# Fitting a minibinder to a helical protein surface

How does a small protein grip a surface where aromatic rings sit among charged and polar groups? Covering the rings releases water, but burying a polar group without a partner carries a cost. The target here, a DUF4254 domain-containing protein from Nocardia, poses this problem on a mostly helical face, which a 91-residue minibinder meets with strands and loops.

The target sequence is: MREMIVRTADYRSRPTLPGWRELSAAFRGAAGCQPGEHLVLRWAHALAHLHRTRITWPTEQTRIDSRRGELRTLIDDWVTVHIQPRQPWSRTTGYGQAVDDMAVAHVAAEIVLSAEHTADELHRAWSHVGYLATCWADLVTEAVDGQRTLPPRPLDHGLATEEPK

The starting binder is: GVRRRLLYRGIYERPSGQKLFAYVVLVVRDGEPSLEIYVTPLPPPGSPAAARGSDKYRLAIYPVPSPEPSEELIREQVAKLLREVEAELDR

Here is the predicted structure of the unmutated complex.
Amino acid sequence: MREMIVRTADYRSRPTLPGWRELSAAFRGAAGCQPGEHLVLRWAHALAHLHRTRITWPTEQTRIDSRRGELRTLIDDWVTVHIQPRQPWSRTTGYGQAVDDMAVAHVAAEIVLSAEHTADELHRAWSHVGYLATCWADLVTEAVDGQRTLPPRPLDHGLATEEPK
Amino acid sequence: GVRRRLLYRGIYERPSGQKLFAYVVLVVRDGEPSLEIYVTPLPPPGSPAAARGSDKYRLAIYPVPSPEPSEELIREQVAKLLREVEAELDR
């Protein structure tokens, strides 16, 4: 009887993936700027910054692209550790690559918006941003659906054994 | 002069599962602000339509008295255009 109480105290709520609106805020610098914010938002903010820097400083391209790779890996690792999707990503694009692609598209669309452009160029850039956002929304839904078939993050072990340990 | 700023983005799902993307650009032409509201149907992810860069969209233009429209006004104009697009898609 008493041994059940420890189990409820040890359950941790699962972290969630940010939605496309939160990622969008991070790409434009409105989120992900502070310690303690969601790590994926901080990494998304950094990816968008790297894409802007890459345009301004083409001689830094190798260093910037290396850092982008690190950020994609951090996102992939975070998803593996915290979301634990049951079905491995079977397409060519993983979670880190998806966030990086969204950051590229977002920065490109901002540049088109601020420059001389035709209406078709503007729409093509922003519809691409919208398309990638729907792809991300579906990835998040798929990850949550797979997560729902997994047990809550358990106590290590047995616990049924208590404690300690 | 023309100056543009993105003010709004939204994804909407119809009961059929079809997704619509809406976005709003503030456009100031010679000091005169207006909202350009775009709505486009989006293909499903992984669609062979490759569907990045759909050329189909609806555009509505709404003059505004200042370059700082309220969020309520923006959402009203988006909702209006979404209803028009849904009516066209239901034909």

All structures and outcomes here come from computation, not from experiment. Each design is made from the best so far, called the current lead, and compared with it.

## 1. F21V

Binder Phe21, on strand 2, rests against target Gly130. With F21V, would the complex be more or less stable?

Less stable, the prediction says, so the starting binder remains the current lead. Valine still touches Gly130, but binder Leu42 no longer does, and binder Gly46 loses its backbone hydrogen bond to target Tyr131. Glycine has no side chain, so covering it may require a large partner.

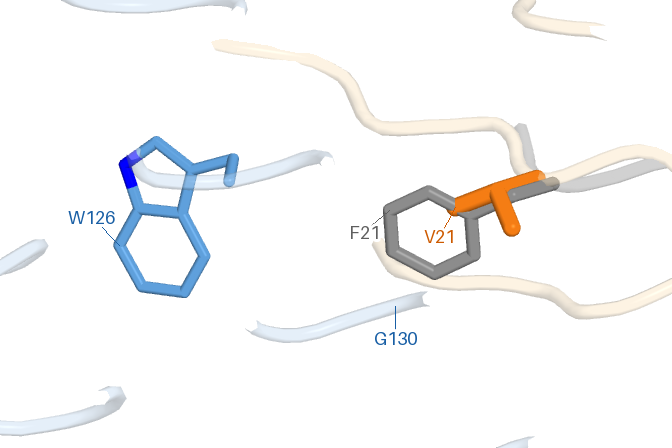
F21V near target Trp126 and Gly130, with the old side chain gray, the new one orange and target residues blue. Only one of the repeated predictions is pictured each time, with dashes for its possible hydrogen bonds; the text follows the consensus of the predictions, so the two can differ.

## 2. A51P

Ala51, in a binder loop, makes no lasting contact with the target. Does A51P hurt binding?

No, it is predicted to help, and this design becomes the current lead. Pro51 forms a backbone hydrogen bond with target His128. Proline restricts backbone rotation, which may hold the loop in a useful shape.

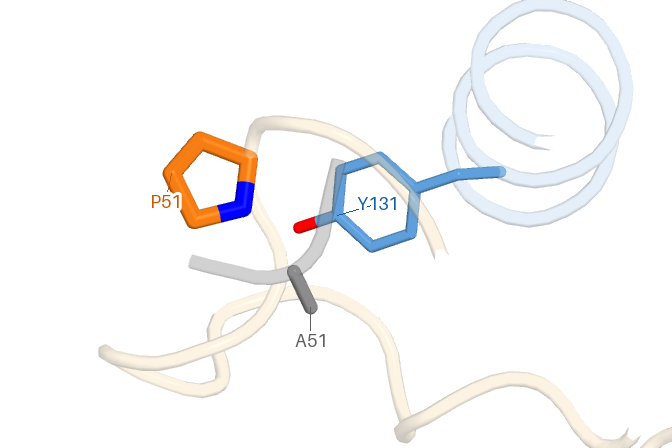
A51P beside target Tyr131, with the old binder overlaid on the new pose.

## 3. Y57N

Binder loop residue Tyr57 hydrogen-bonds to target Asp120 and leans on His123. Is binding increased, decreased or unchanged by Y57N?

Sharply decreased in the prediction, so tyrosine stays. No reliable bound arrangement emerges. Asparagine can form hydrogen bonds, but probably lacks the reach and ring surface to serve both target residues.

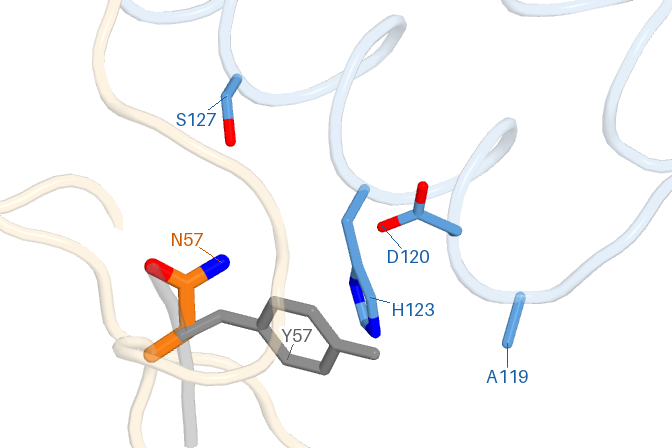
Y57N with target Ala119, Asp120, His123 and Ser127.

## 4. L42V

Leu42, in a binder loop, covers target Gly130 and Tyr131. Could L42V weaken the interaction?

Yes, it is expected to weaken it greatly, and the edit is dropped. The binder can no longer be placed with confidence. Valine is also hydrophobic, but it is shorter and branches nearer the backbone, which suggests that shape matters here.

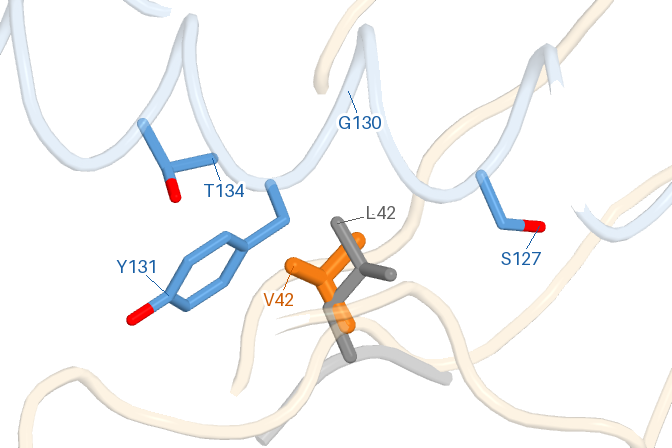
L42V with target Ser127, Gly130, Tyr131 and Thr134.

## 5. P45W

Binder loop residue Pro45 touches target Cys135. If P45W goes in, is the complex more or less stable?

Less stable, as modelled, so the current lead stands. Tryptophan reaches target Arg91, Cys135, Asp138 and Leu139, while binder Gly46 loses its hydrogen bond to target Tyr131. Wider contact need not mean a better fit: the bulky ring may strain the loop.

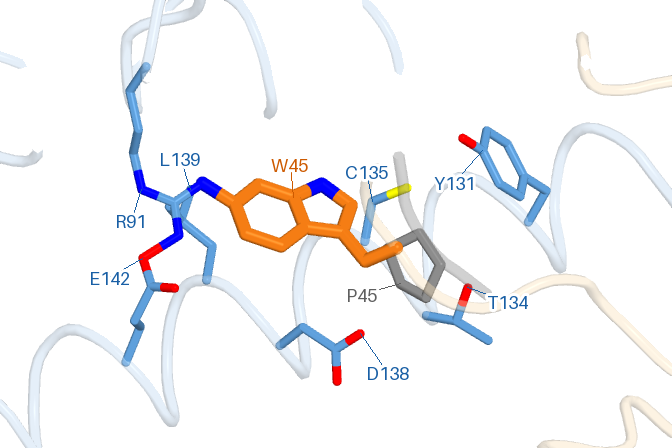
P45W amid target residues including Arg91, Cys135, Asp138 and Leu139.

## 6. V25R

Val25, on binder strand 2, sits against target Leu113. Does V25R hurt binding?

Yes, predicted binding suffers badly, and valine is retained. There is no dependable complex to inspect, but a long, charged side chain is probably costly to bury against leucine.

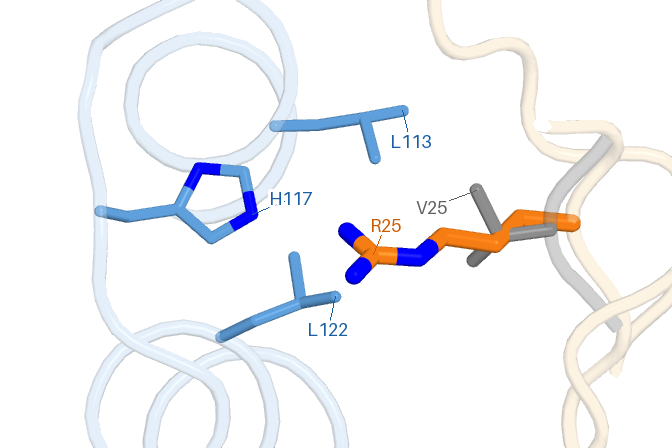
V25R overlaid on the earlier design's pose, near target Leu113, His117 and Leu122.

## 7. Y23F

Tyr23, on binder strand 2, lies against target His123 and Trp126 and hydrogen-bonds to that histidine. Does Y23F increase binding, decrease it or leave it unchanged?

It greatly increases predicted binding, and Y23F joins A51P in the current lead. Phe23 gives up the hydrogen bond, keeps both neighbours and adds target Leu122. Binder Tyr38 now meets target Ala119 and His123, and binder Tyr57 presses against target Asp120, although binder Leu42 leaves target Gly130. Removing the hydroxyl plausibly lowers the cost of burying the ring and lets nearby side chains settle closer.

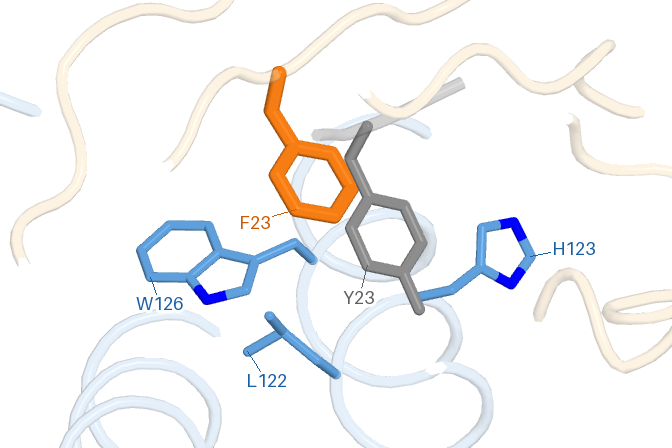
Y23F with target Leu122, His123 and Trp126.

## 8. L42Y

Binder Leu42 now rests on target Tyr131. Could L42Y weaken the interaction?

Yes, the computed loss is large, so leucine stays. The binding position becomes uncertain. With both smaller valine and larger tyrosine faring poorly, this spot seems to suit leucine's particular size and shape.

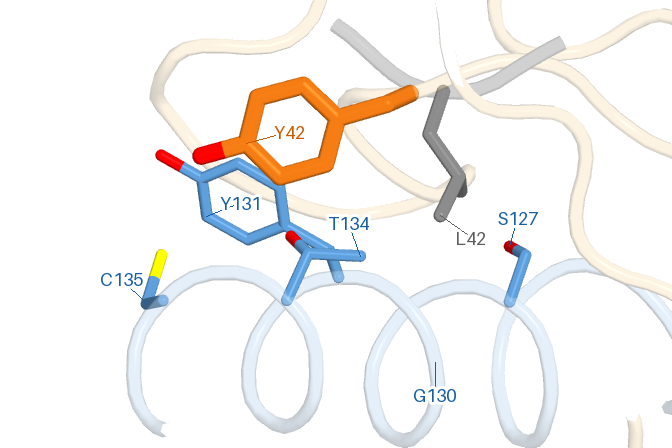
L42Y overlaid on the earlier design's pose, near target Gly130, Tyr131 and Thr134.

## 9. E36Q

Glu36, on binder strand 3, has no regular partner on the target. Would E36Q make the complex more or less stable?

About equally stable in the model, and the edit is not kept. Gln36 also finds no partner, so this charge probably matters little. Elsewhere, binder Arg4 trades contact with target His117 for a hydrogen bond to the backbone of Ala115, and binder Phe23 slips off target Leu122.

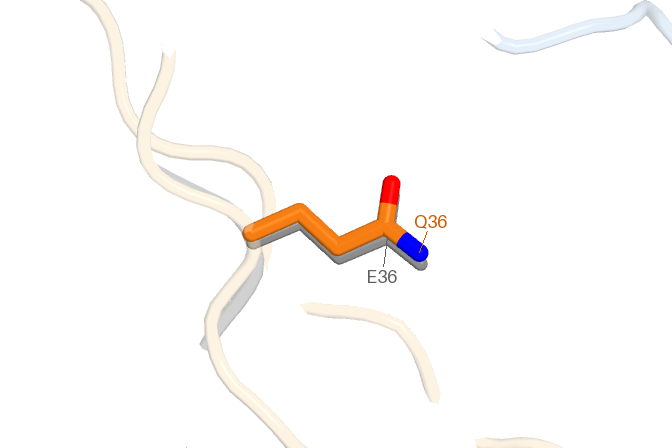
E36Q, with no target residue near enough to draw.

## 10. R9M

Arg9, on binder strand 1, lies against target Trp20 and Trp126. It hydrogen-bonds to target Ser24 and, through its backbone, to Arg21, and sits close to target Arg28. Does R9M hurt binding?

No, predicted binding improves, and R9M enters the current lead. Methionine keeps the tryptophan contacts and the backbone bond but gives up Ser24, while binder Leu42 regains target Gly130. The likely benefit is that a neutral chain covers the rings without being repelled by positively charged Arg28.

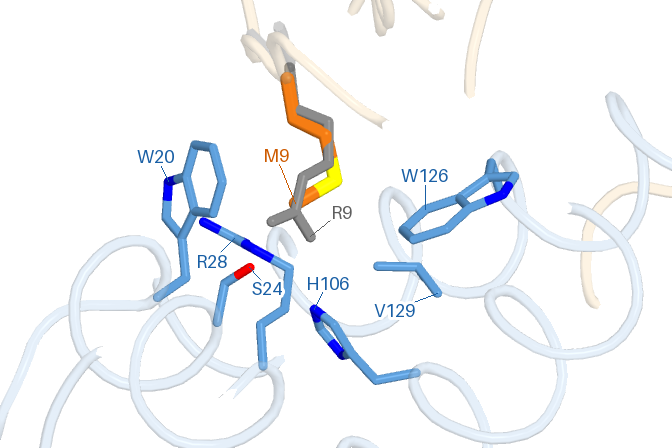
R9M amid target residues including Trp20, Ser24, Arg28 and Trp126.

## 11. I11V

Ile11, on binder strand 1, touches target Trp20, Ala133 and Thr134. Is binding increased, decreased or unchanged after I11V?

Essentially unchanged in the prediction, so isoleucine remains. Valine loses Ala133 but holds Trp20 and Thr134, apparently enough to serve the same purpose.

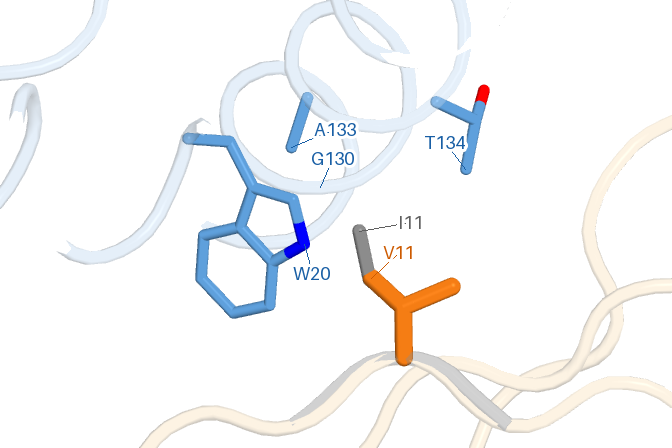
I11V near target Trp20, Ala133 and Thr134, with the old binder overlaid on the new pose.

## 12. P45L

Binder Pro45 now contacts target Thr134, Cys135 and Asp138. Could P45L weaken the interaction?

Unlikely; it is expected to stay similar, and the current lead stands. Leucine keeps those contacts, while binder Gly46 loses its bond to target Tyr131. Because P45W loses that bond too, tryptophan's bulk is the more plausible cause of its poorer result.

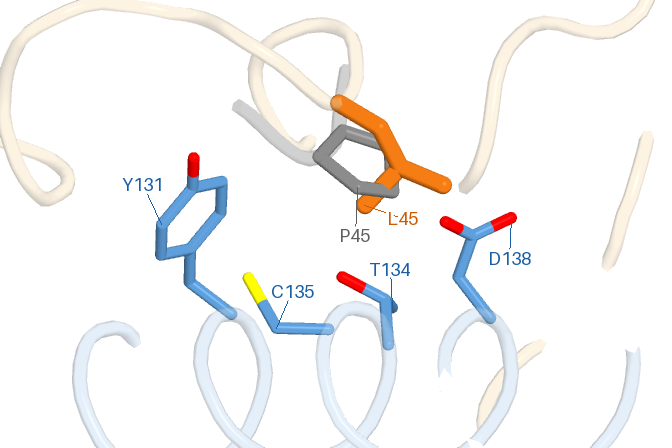
P45L with target Tyr131, Thr134, Cys135 and Asp138.

## 13. P43A

Binder loop residue Pro43 leans on target Tyr131. With P43A, would the complex be more or less stable?

About equally stable, as computed, and the edit is set aside. Alanine makes no lasting contact, binder Pro45 leaves target Thr134 and Asp138, and binder Gly46 loses its bond to Tyr131. Binder Tyr57 gains target Ala119, but the contacts do not readily explain why the losses cost so little.

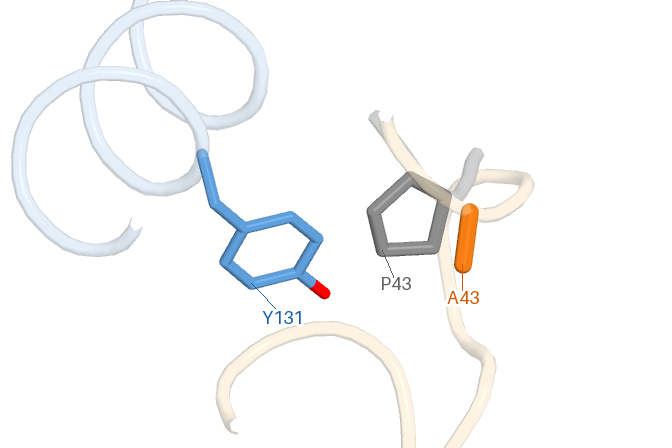
P43A beside target Tyr131.

## 14. K19P

Lys19, on binder strand 2, only grazes target Asp138, its salt-bridge partner in the starting complex. Does K19P hurt binding?

No, predicted binding hardly moves, and lysine stays. Proline has no steady target contact, while binder Ser54 gains a backbone hydrogen bond to target His123. The charge pair seems dispensable by now, though proline is generally risky in a strand.

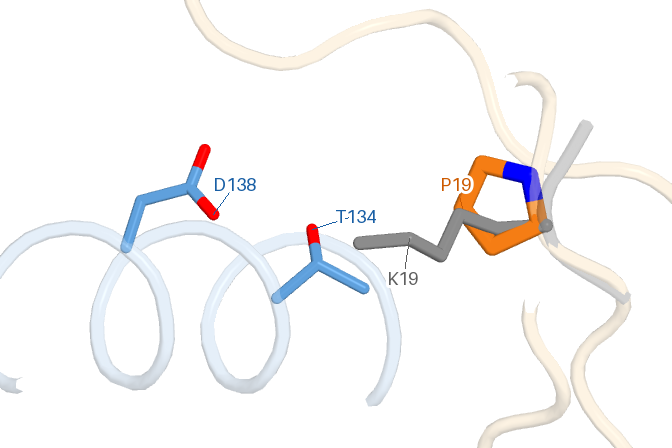
K19P with target Thr134 and Asp138.

## 15. A50E

Ala50, in a binder loop, just brushes target Tyr131. Does A50E raise binding, lower it or leave it alone?

Modelled binding is about the same, so the edit is not carried forward. Glutamate finds no steady partner and probably keeps its charge in water.

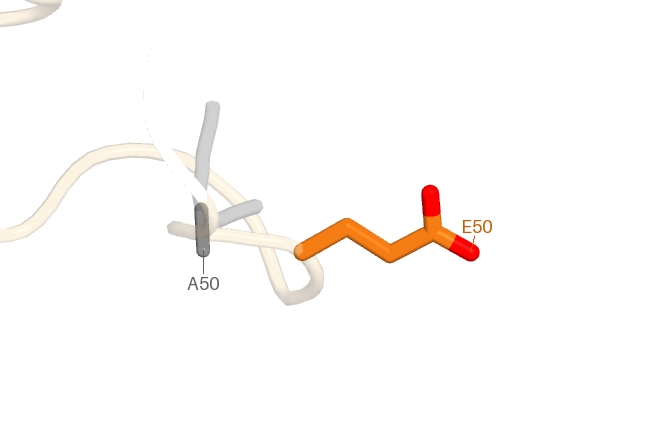
A50E, with the old binder overlaid on the new pose and no target residue near enough to draw.

## 16. Y38F

Tyr38, on binder strand 3, sits against target Ala119, Leu122 and His123. Could Y38F weaken the interaction?

Unlikely; the prediction is much the same, and tyrosine is retained. Phenylalanine keeps those neighbours, while binder Arg4 swaps target His117 for a hydrogen bond to the backbone of Ala115. Unlike the hydroxyl at position 23, this one appears neither to help nor to hinder.

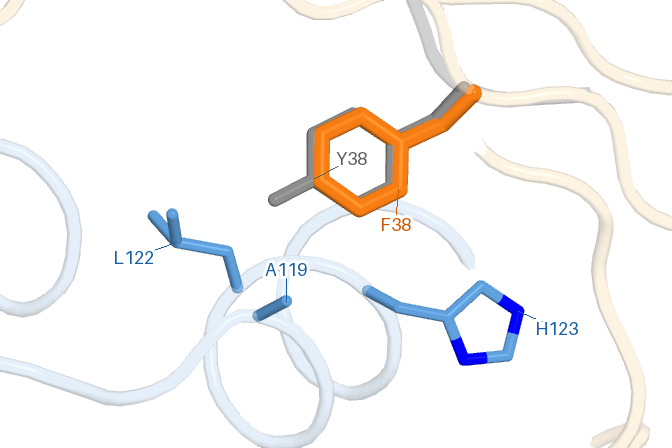
Y38F with target Ala119, Leu122 and His123.

## What this target wants from a binder

The best design carries A51P+Y23F+R9M. Its interface is modelled with confidence, and it is predicted to bind far better than the starting binder.

Its sequence is: GVRRRLLYMGIYERPSGQKLFAFVVLVVRDGEPSLEIYVTPLPPPGSPAAPRGSDKYRLAIYPVPSPEPSEELIREQVAKLLREVEAELDR

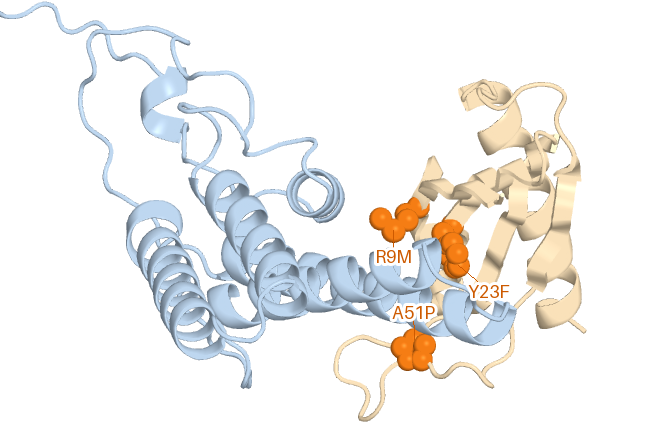
The whole final complex, with the target pale blue, the binder pale orange and the side chains of A51P+Y23F+R9M as orange spheres.

On the binder's strands, the predictions favor well-fitted nonpolar side chains: Phe23 against target Leu122, His123 and Trp126, Met9 across target Trp20 and Trp126, Phe21 over target Gly130, and Val25 beside target Leu113. In the binder's loops, they favor Leu42 over target Gly130 and Tyr131, Tyr57 reaching target Asp120 and His123, and proline at 51. That proline ends up against target Tyr131 without its earlier hydrogen bond, so its value may lie in shaping the loop.

Binder positions 11 and 38 accept close substitutes, and 19, 36, 43 and 50 tolerate the edits tried. The predictions disfavor arginine at 9 or 25, a ring hydroxyl at 23, tryptophan at 45, small replacements for the rings at 21 and 57, and either a shorter or a bulkier side chain at 42.